A tryptophan sits immediately before the Cys-Pro-Pro-Cys motif of thioredoxin from Suillus, and its broad indole ring was the centrepiece of the site studied here with a nanobody. All structures were computed, and each change in binding reflects how a model judged the variant's interface, not a measurement.

Target sequence: MVAEISTAAQLKELTTDASKLTVIDFTASWCPPCQAIKPVFEGLANDNANVNFVKVDLSEGTNELATMYSVTAMPTFIFLVGAEEVHRIRGANPAGLKSAIAQHAKPASSA

Starting nanobody: QVQLVESGGGSAQPGGSLRLSCAVSGSISNIYLLGWFRQAPGKQRELVARIFVADGSTNYADSVKGRFTISRDNGWNTVYLQSNSLKPEDSAVYYCNVVIYRESENVFEMYWGQGTQVTVSS

A model of the two together, with the target as the first chain:
């Protein structure tokens, strides 16, 4: 299940652990590729419990998170390790999502 | 590149009218939707009205239904907001929005104007 956030305070709560990956899906209901990739994003969230998956819904306009990350196209996926952006994907790219998660997620078993 | 220039803002008395205009220029050969949003101090930006290019369907915020009308020119280079029966609560910065489909990248790009102030005296 992918929780919705809309504020910097909500994001800050997710990014306090400097080693944790957070993936943000900037999406809208009127955006066909955003809707088409939704099952893939939800599946990745189910398969990667060690990663925060959240969405920002821009169906009814922009918000502070879209401004903070300069999101100008949809879908856009922002990858944060702790509070630091390490990657972004512009457009619906299921293979790219999978690769970026594999690359940037810190495996719990490596400790 | 896409540029949006709002005009027609200003001061009005309660019950008055204003007509907002937004000129859209640049790489605009696949406009998907156009809209008007507004933001009052301390509040989030909210949808006022939008129109979808393919079928002309519209959405309005409940707070403006029956008072505001979105329209456009035949070429979709200008979008308008006819704002009637204005109330003090309509005071805000009004922003034009356009969404353009970029087929080669299969993405929907969002563009915003710089805004035009509407002030309705209380």
């Amino acid at each position: 299940m992918v929780a919705e956030i809309s504020t910097a305070a909500q994001l800050k709560e997710l990014t306090t652990d400097a080693s944790k990956l957070t993936v943000i899906d900037f999406t809208a209901s009127w955006c066909p590729p955003c809707q088409a990739i939704k099952p893939v994003f939800e599946g990745l969230a189910n398969d990667n419990a060690n990663v925060n998956f959240v969405k920002v819904d821009l169906s009814e306009g922009t918000n502070e998170l879209a401004t903070m990350y300069s999101v100008t196209a949809m879908p856009t996926f922002i990858f944060l390790v702790g509070a630091e952006e390490v990657h972004r994907i512009r457009g619906a790219n299921p293979a790219g999502l999978k690769s970026a998660i594999a690359q940037h997620a810190k495996p719990a078993s490596s400790a | 590149q896409v540029q949006l220039v709002e005009s027609g803002g200003g001061s009005a008395q309660p019950g008055g009218s204003l007509r907002l205009s937004c000129a859209v220029s640049g790489s605009i050969s696949n406009i998907y939707l156009l809209g008007w949003f507004r933001q009052a101090p301390g509040k989030q930006r909210e949808l006022v009205a939008r129109i979808f290019v393919a079928d002309g369907s519209t959405n309005y915020a409940d707070s403006v239904k029956g008072r505001f009308t979105i329209s456009r020119d035949n070429g979709w280079n200008t979008v308008y907001l006819q704002s009637n029966s204005l109330k003090p609560e309509d005071s805000a910065v009004y922003y034009c929005n356009v969404v353009i489909y970029r087929e080669s990248e299969n993405v929907f790009e969002m563009y915003w104007g710089q805004g035009t102030q509407v002030t309705v005296s209380s």

Numbering is sequential along each chain. Every mutation belongs to the nanobody, and each candidate was compared with the parent sequence, the best design up to that point.

## Candidate 1

Leucine 33 to asparagine was paired with arginine 50 to serine. In CDR1, Leu33 had rested on target Trp30; in CDR2, Arg50 had hydrogen-bonded to the target's Ser59 backbone and formed a salt bridge with its Glu60. Predicted affinity decreased sharply. Neither new residue kept a steady contact, probably because these small polar groups offered neither hydrophobic cover nor reach.

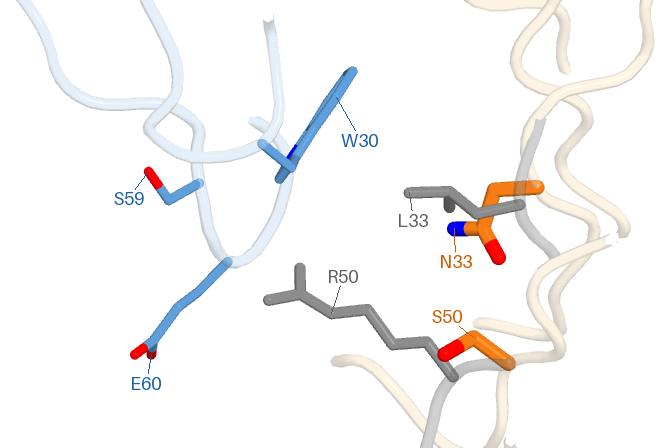
Arginine 50 to serine and leucine 33 to asparagine near target Trp30, Ser59 and Glu60, with old side chains gray, new ones orange and target residues blue. Throughout, dashed lines are the polar contacts of just the one model drawn; the text follows the consensus of the predictions, so the two can differ.

## Candidate 2

Phenylalanine 52 to histidine altered a neighbour of target Trp30, and asparagine 106 to tyrosine a CDR3 residue grazing target Pro33. Predicted affinity was essentially unchanged. Tyr106 settled against the proline while His52 had no lasting contact, so gain and loss may have cancelled.

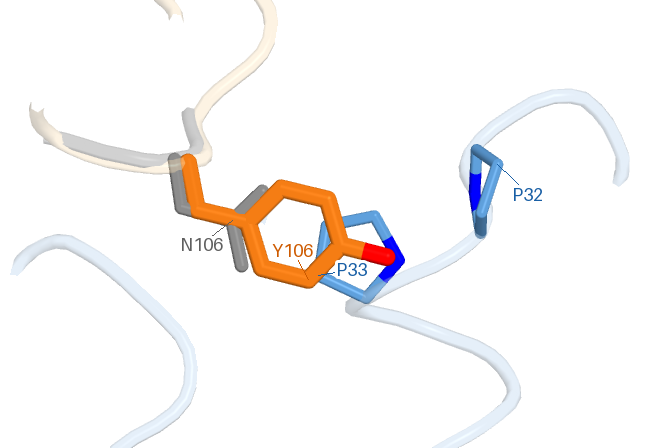
Asparagine 106 to tyrosine beside target Pro32 and Pro33.

## Candidate 3

Valine 99, against target Trp30, was mutated to isoleucine, and methionine 110, against target Thr72 and Met74, to phenylalanine. The candidate came out level in the prediction. Ile99 stayed on Trp30, and Phe110 kept the backbone hydrogen bond to Thr72 while also reaching target Leu58, Val71 and Ala73. Broader contact brought no evident benefit.

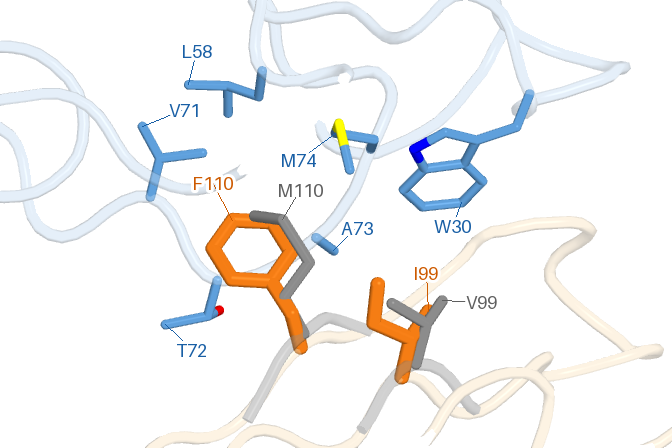
Methionine 110 to phenylalanine and valine 99 to isoleucine among target Trp30, Leu58 and Val71 to Met74.

## Candidate 4

Tyrosine 32 to isoleucine came with arginine 50 to tryptophan. Tyr32 had lain against target Trp30 and hydrogen-bonded to its backbone, while Arg50 held target Ser59 and Glu60. The pair was expected to reduce affinity greatly. No reliable binding pose emerged, perhaps because two polar anchors went at once.

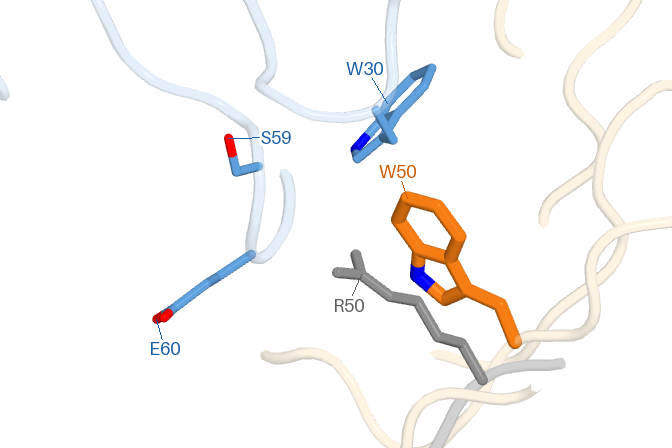
Arginine 50 to tryptophan near target Trp30, Ser59 and Glu60.

## Candidate 5

Leucine 33 to tryptophan enlarged a contact with target Trp30, and arginine 50 to histidine shortened the partner of target Ser59 and Glu60. This candidate fell behind in the prediction. Trp33 still met Trp30, but His50, probably too short and mostly uncharged, made no steady contact.

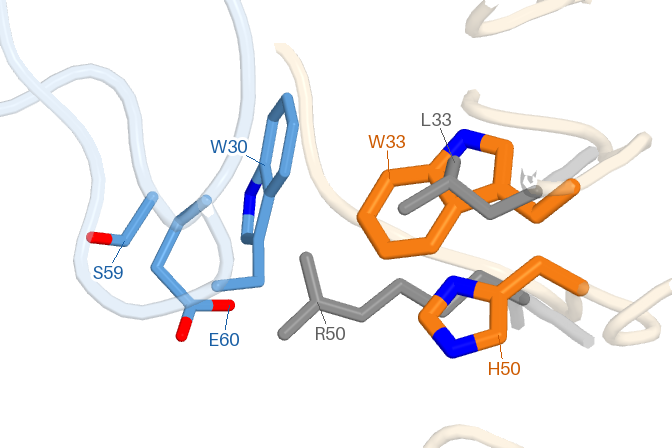
Arginine 50 to histidine and leucine 33 to tryptophan near target Trp30, Ser59 and Glu60.

## Candidate 6

Tyrosine 32 to phenylalanine removed a hydroxyl beside target Trp30, and arginine 50 to leucine removed the charge facing target Glu60. Predicted affinity dropped steeply. The model could not place the nanobody with confidence, suggesting that hydrophobic bulk did not replace the polar bonds.

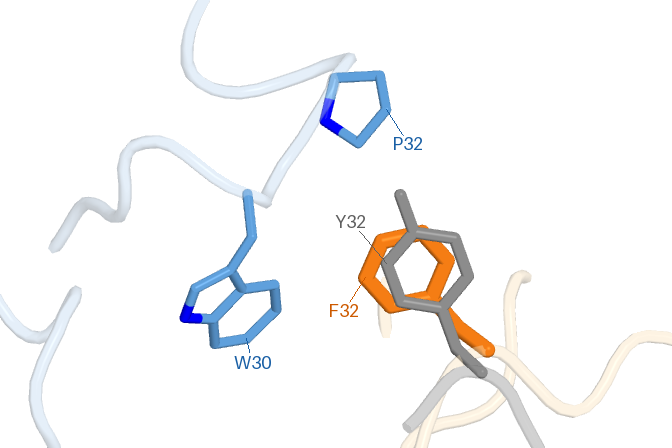
Tyrosine 32 to phenylalanine beside target Trp30 and Pro32.

## Candidate 7

Tyrosine 32 to phenylalanine, at target Trp30, was next combined with valine 107 to asparagine, where the valine had lain on target Ala73 and Arg90. A large decrease in affinity was predicted. Phe32 retained its packing without the hydrogen bond, Asn107 only brushed the target, and the nanobody's Glu105 lost its salt bridge to Arg90. A polar amide may have suited this patch poorly, although either mutation could have been responsible.

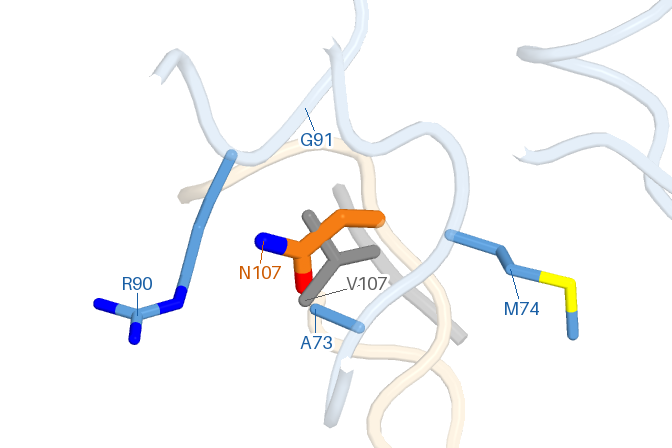
Valine 107 to asparagine near target Ala73, Met74, Arg90 and Gly91.

## Candidate 8

Tyrosine 32 to aspartate and arginine 50 to proline replaced the residues bonded to target Trp30, Ser59 and Glu60. Predicted affinity decreased. The nanobody adopted a different pose, with Asp32 on target Gly91 and Ala92 and Pro50 on target Ala36, presumably because its original anchors were missing.

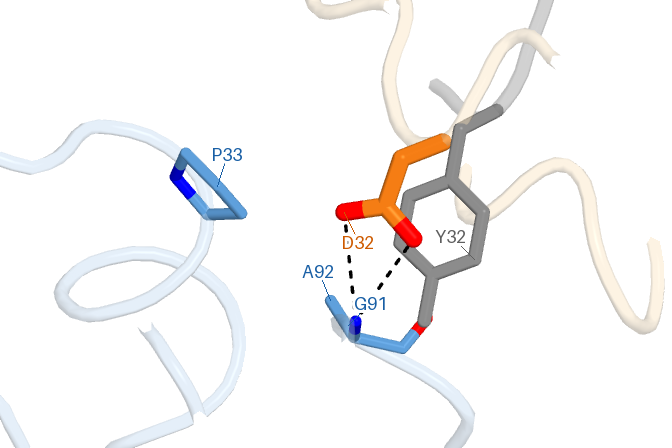
Tyrosine 32 to aspartate near target Pro33, Gly91 and Ala92, with the old binder laid onto the new pose.

## Candidate 9

Asparagine 106 to methionine, at the edge of target Pro33, accompanied methionine 110 to phenylalanine, on target Thr72 and Met74. The candidate came out behind in the prediction. Met106 made only glancing contacts, Phe110 covered target Val71 to Met74, and framework Phe37 left target Glu60. These changes did not clearly explain the decline.

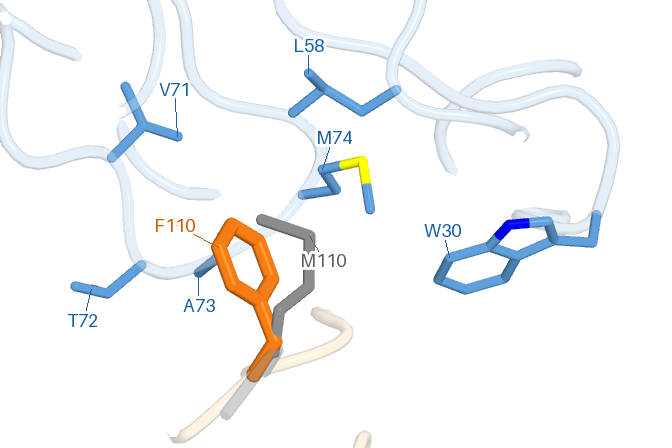
Methionine 110 to phenylalanine among target Trp30, Leu58 and Val71 to Met74.

## Candidate 10

Leucine 33 to tyrosine and phenylalanine 108 to tryptophan enlarged two neighbours of target Trp30. Phe108 had also touched target Pro32 and Pro33 and bonded backbone to backbone with target Met74. Predicted affinity fell heavily. Trp108 preserved those contacts, but Tyr33 scarcely reached Trp30, and Tyr32 and Arg50 lost their hydrogen bonds. The added bulk may have pushed the loops out of position.

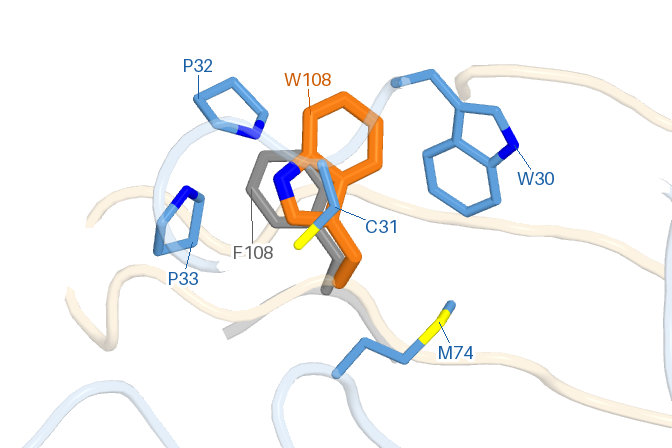
Phenylalanine 108 to tryptophan among target Trp30 to Pro33 and Met74.

## Candidate 11

Arginine 50, the partner of target Ser59 and Glu60, was mutated to tyrosine, and valine 99, on target Trp30, to proline. The candidate finished far behind in the prediction. Pro99 remained on Trp30, but Tyr50 merely skimmed the target and Tyr32 let go of Trp30. New contacts from CDR3 apparently could not compensate.

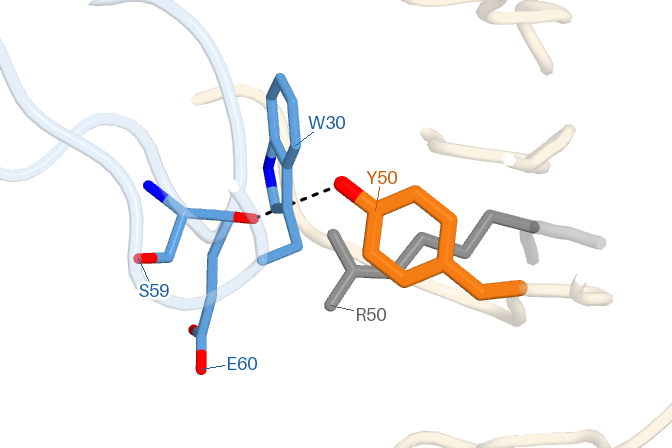
Arginine 50 to tyrosine near target Trp30, Ser59 and Glu60.

## Candidate 12

Tyrosine 32 to methionine and valine 99 to tryptophan both changed residues touching target Trp30. Predicted affinity held about steady. Met32 made no consistent contact, whereas Trp99 spanned target Trp30, Ala73 and Met74, possibly making up for the missing tyrosine.

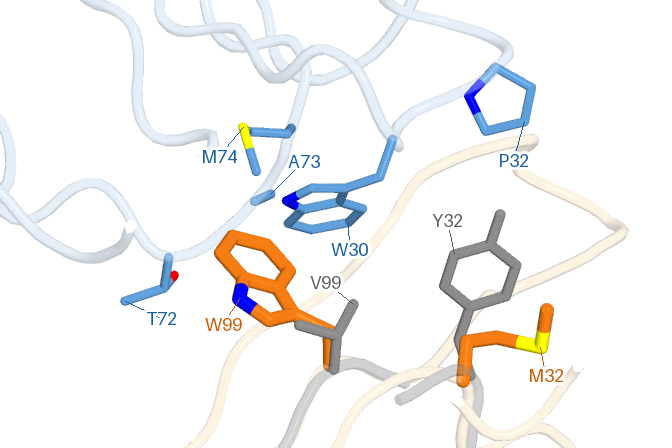
Valine 99 to tryptophan and tyrosine 32 to methionine near target Trp30, Pro32 and Thr72 to Met74.

## Candidate 13

Phenylalanine 52 to tyrosine, at target Trp30, was joined by asparagine 106 to glycine, at the fringe of target Pro33. Little effect on affinity was predicted. Both new residues touched the target only lightly, suggesting that neither original side chain was essential.

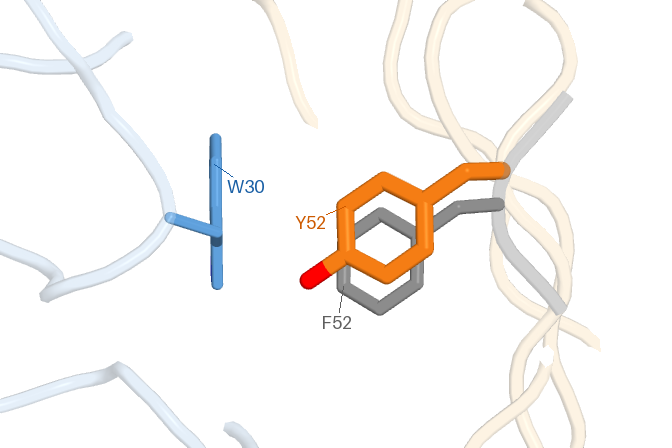
Phenylalanine 52 to tyrosine beside target Trp30.

## Candidate 14

Arginine 50 to lysine conserved the charge facing target Ser59 and Glu60, and phenylalanine 52 to tyrosine conserved the ring on target Trp30. The combination was expected to reduce affinity. Both residues only grazed Trp30, and Lys50 formed neither of arginine's bonds. Since Tyr52 had been tolerated before, the loss of the forked guanidinium group was the likelier cause.

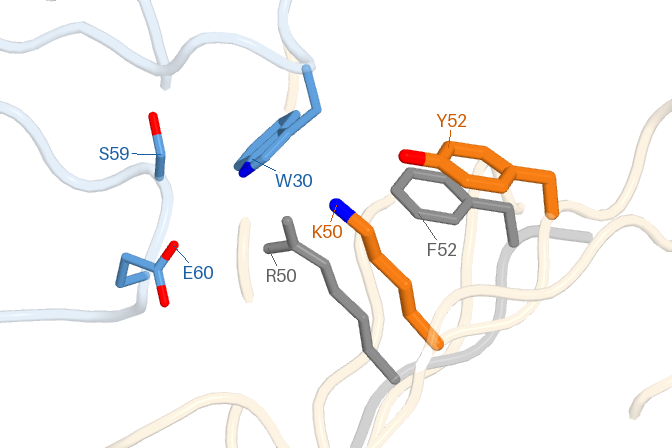
Arginine 50 to lysine and phenylalanine 52 to tyrosine near target Trp30, Ser59 and Glu60.

## Candidate 15

Valine 107 to isoleucine extended a residue on target Ala73 and Arg90, while glutamate 109 to tyrosine replaced one salt-bridged to Arg90. Predicted affinity increased, and both mutations entered the parent sequence. Ile107 additionally reached target Gly91, and Tyr109 lay on Ala73. Glu105 also lost its bridge to Arg90, so fuller nonpolar packing may have mattered more here than charge pairing.

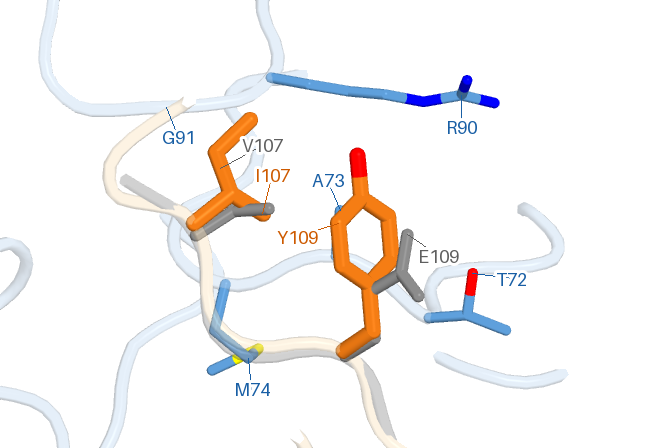
Valine 107 to isoleucine and glutamate 109 to tyrosine near target Thr72 to Met74, Arg90 and Gly91.

## Candidate 16

Leucine 33 to valine and phenylalanine 108 to leucine shrank two residues on target Trp30, the latter also touching target Pro32, Pro33 and Met74. The candidate came out ahead in the prediction and became the parent sequence. Both residues stayed on Trp30, and Leu108 reached target Cys31 while keeping the Met74 backbone bond. The nanobody's Tyr32 now met Pro32, and its Tyr101 both prolines, hinting that smaller side chains allowed a closer fit.

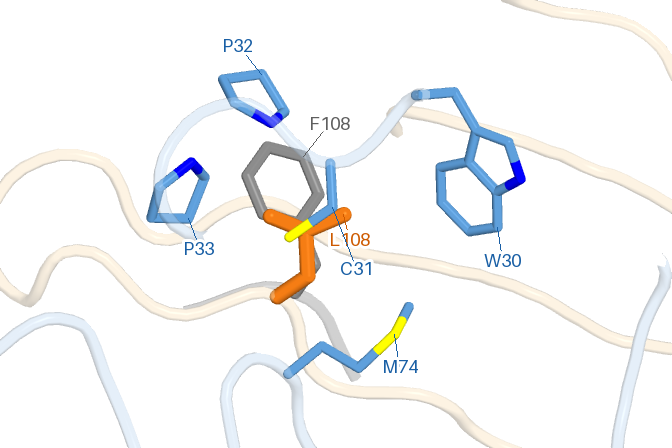
Phenylalanine 108 to leucine among target Trp30 to Pro33 and Met74.

## Candidate 17

Tyrosine 109 to glutamate reverted a residue on target Ala73, alongside methionine 110 to phenylalanine on target Val71 to Met74. Predicted affinity barely moved, and the parent sequence stood. Phe110 matched methionine's contacts and both salt bridges to target Arg90 returned, but Tyr101 left the prolines. This pointed, tentatively, to Ile107 as the main source of the gain in candidate 15.

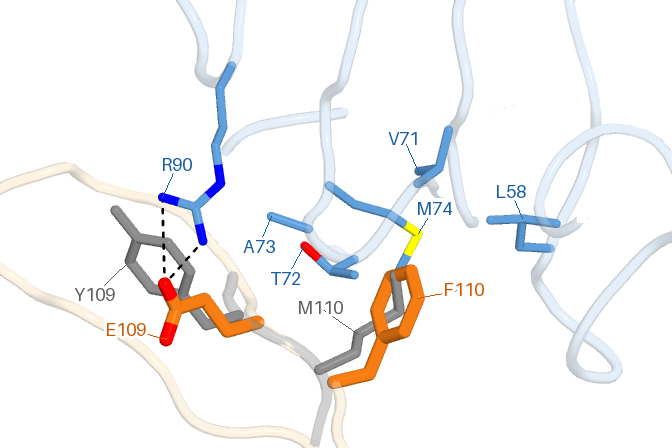
Methionine 110 to phenylalanine and tyrosine 109 to glutamate near target Leu58, Val71 to Met74 and Arg90.

## Candidate 18

Asparagine 106, by now backbone-bonded to target Ala92, was mutated to alanine, and methionine 110, on target Val71 to Met74, to phenylalanine. The prediction put this candidate on a par with the parent sequence, which was retained. The bonds to target Ala92 and Thr72 both survived, probably because they used main-chain atoms.

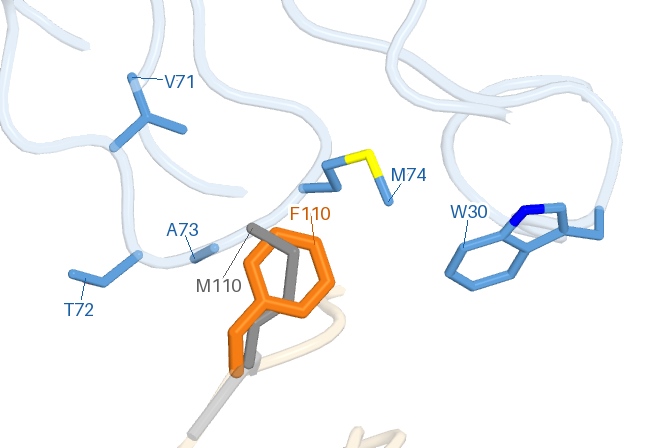
Methionine 110 to phenylalanine near target Trp30 and Val71 to Met74.

## The design and its site

Candidate 16 was the best overall, carrying Val33, Ile107, Leu108 and Tyr109. Its interface was modelled with confidence, and its predicted affinity exceeded that of the starting nanobody.

Final nanobody: QVQLVESGGGSAQPGGSLRLSCAVSGSISNIYVLGWFRQAPGKQRELVARIFVADGSTNYADSVKGRFTISRDNGWNTVYLQSNSLKPEDSAVYYCNVVIYRESENILYMYWGQGTQVTVSS

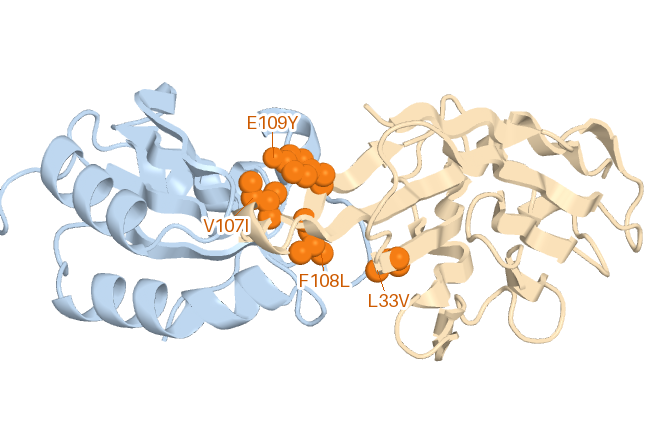
The whole final complex, target pale blue and nanobody pale orange, with side chains that differ from the start as orange spheres.

The predictions favored surrounding target Trp30 with hydrophobic groups, compact and aliphatic at nanobody positions 33 and 108, together with a hydrogen-bonding tyrosine at 32. Tyr32 was replaced without cost only alongside Trp99. They also favored arginine at 50: every candidate lacking it fell behind, although each carried a second mutation. In the final model Arg50 touched Trp30 and bonded to the target's Ser59 backbone without the Glu60 salt bridge, so its shape probably counted for more than its charge.

Along CDR3, the predictions favored a branched hydrophobic residue at 107 and backbone hydrogen bonds from 108 and 110 to target Met74 and Thr72. Positions 52, 99, 106, 109 and 110 accepted some variation, and salt bridges to target Arg90 appeared optional. With the caveat that mutations were always paired, the choices to avoid were replacing Arg50, placing asparagine at 33 or 107, and crowding Trp30 with larger rings at 33 or 108.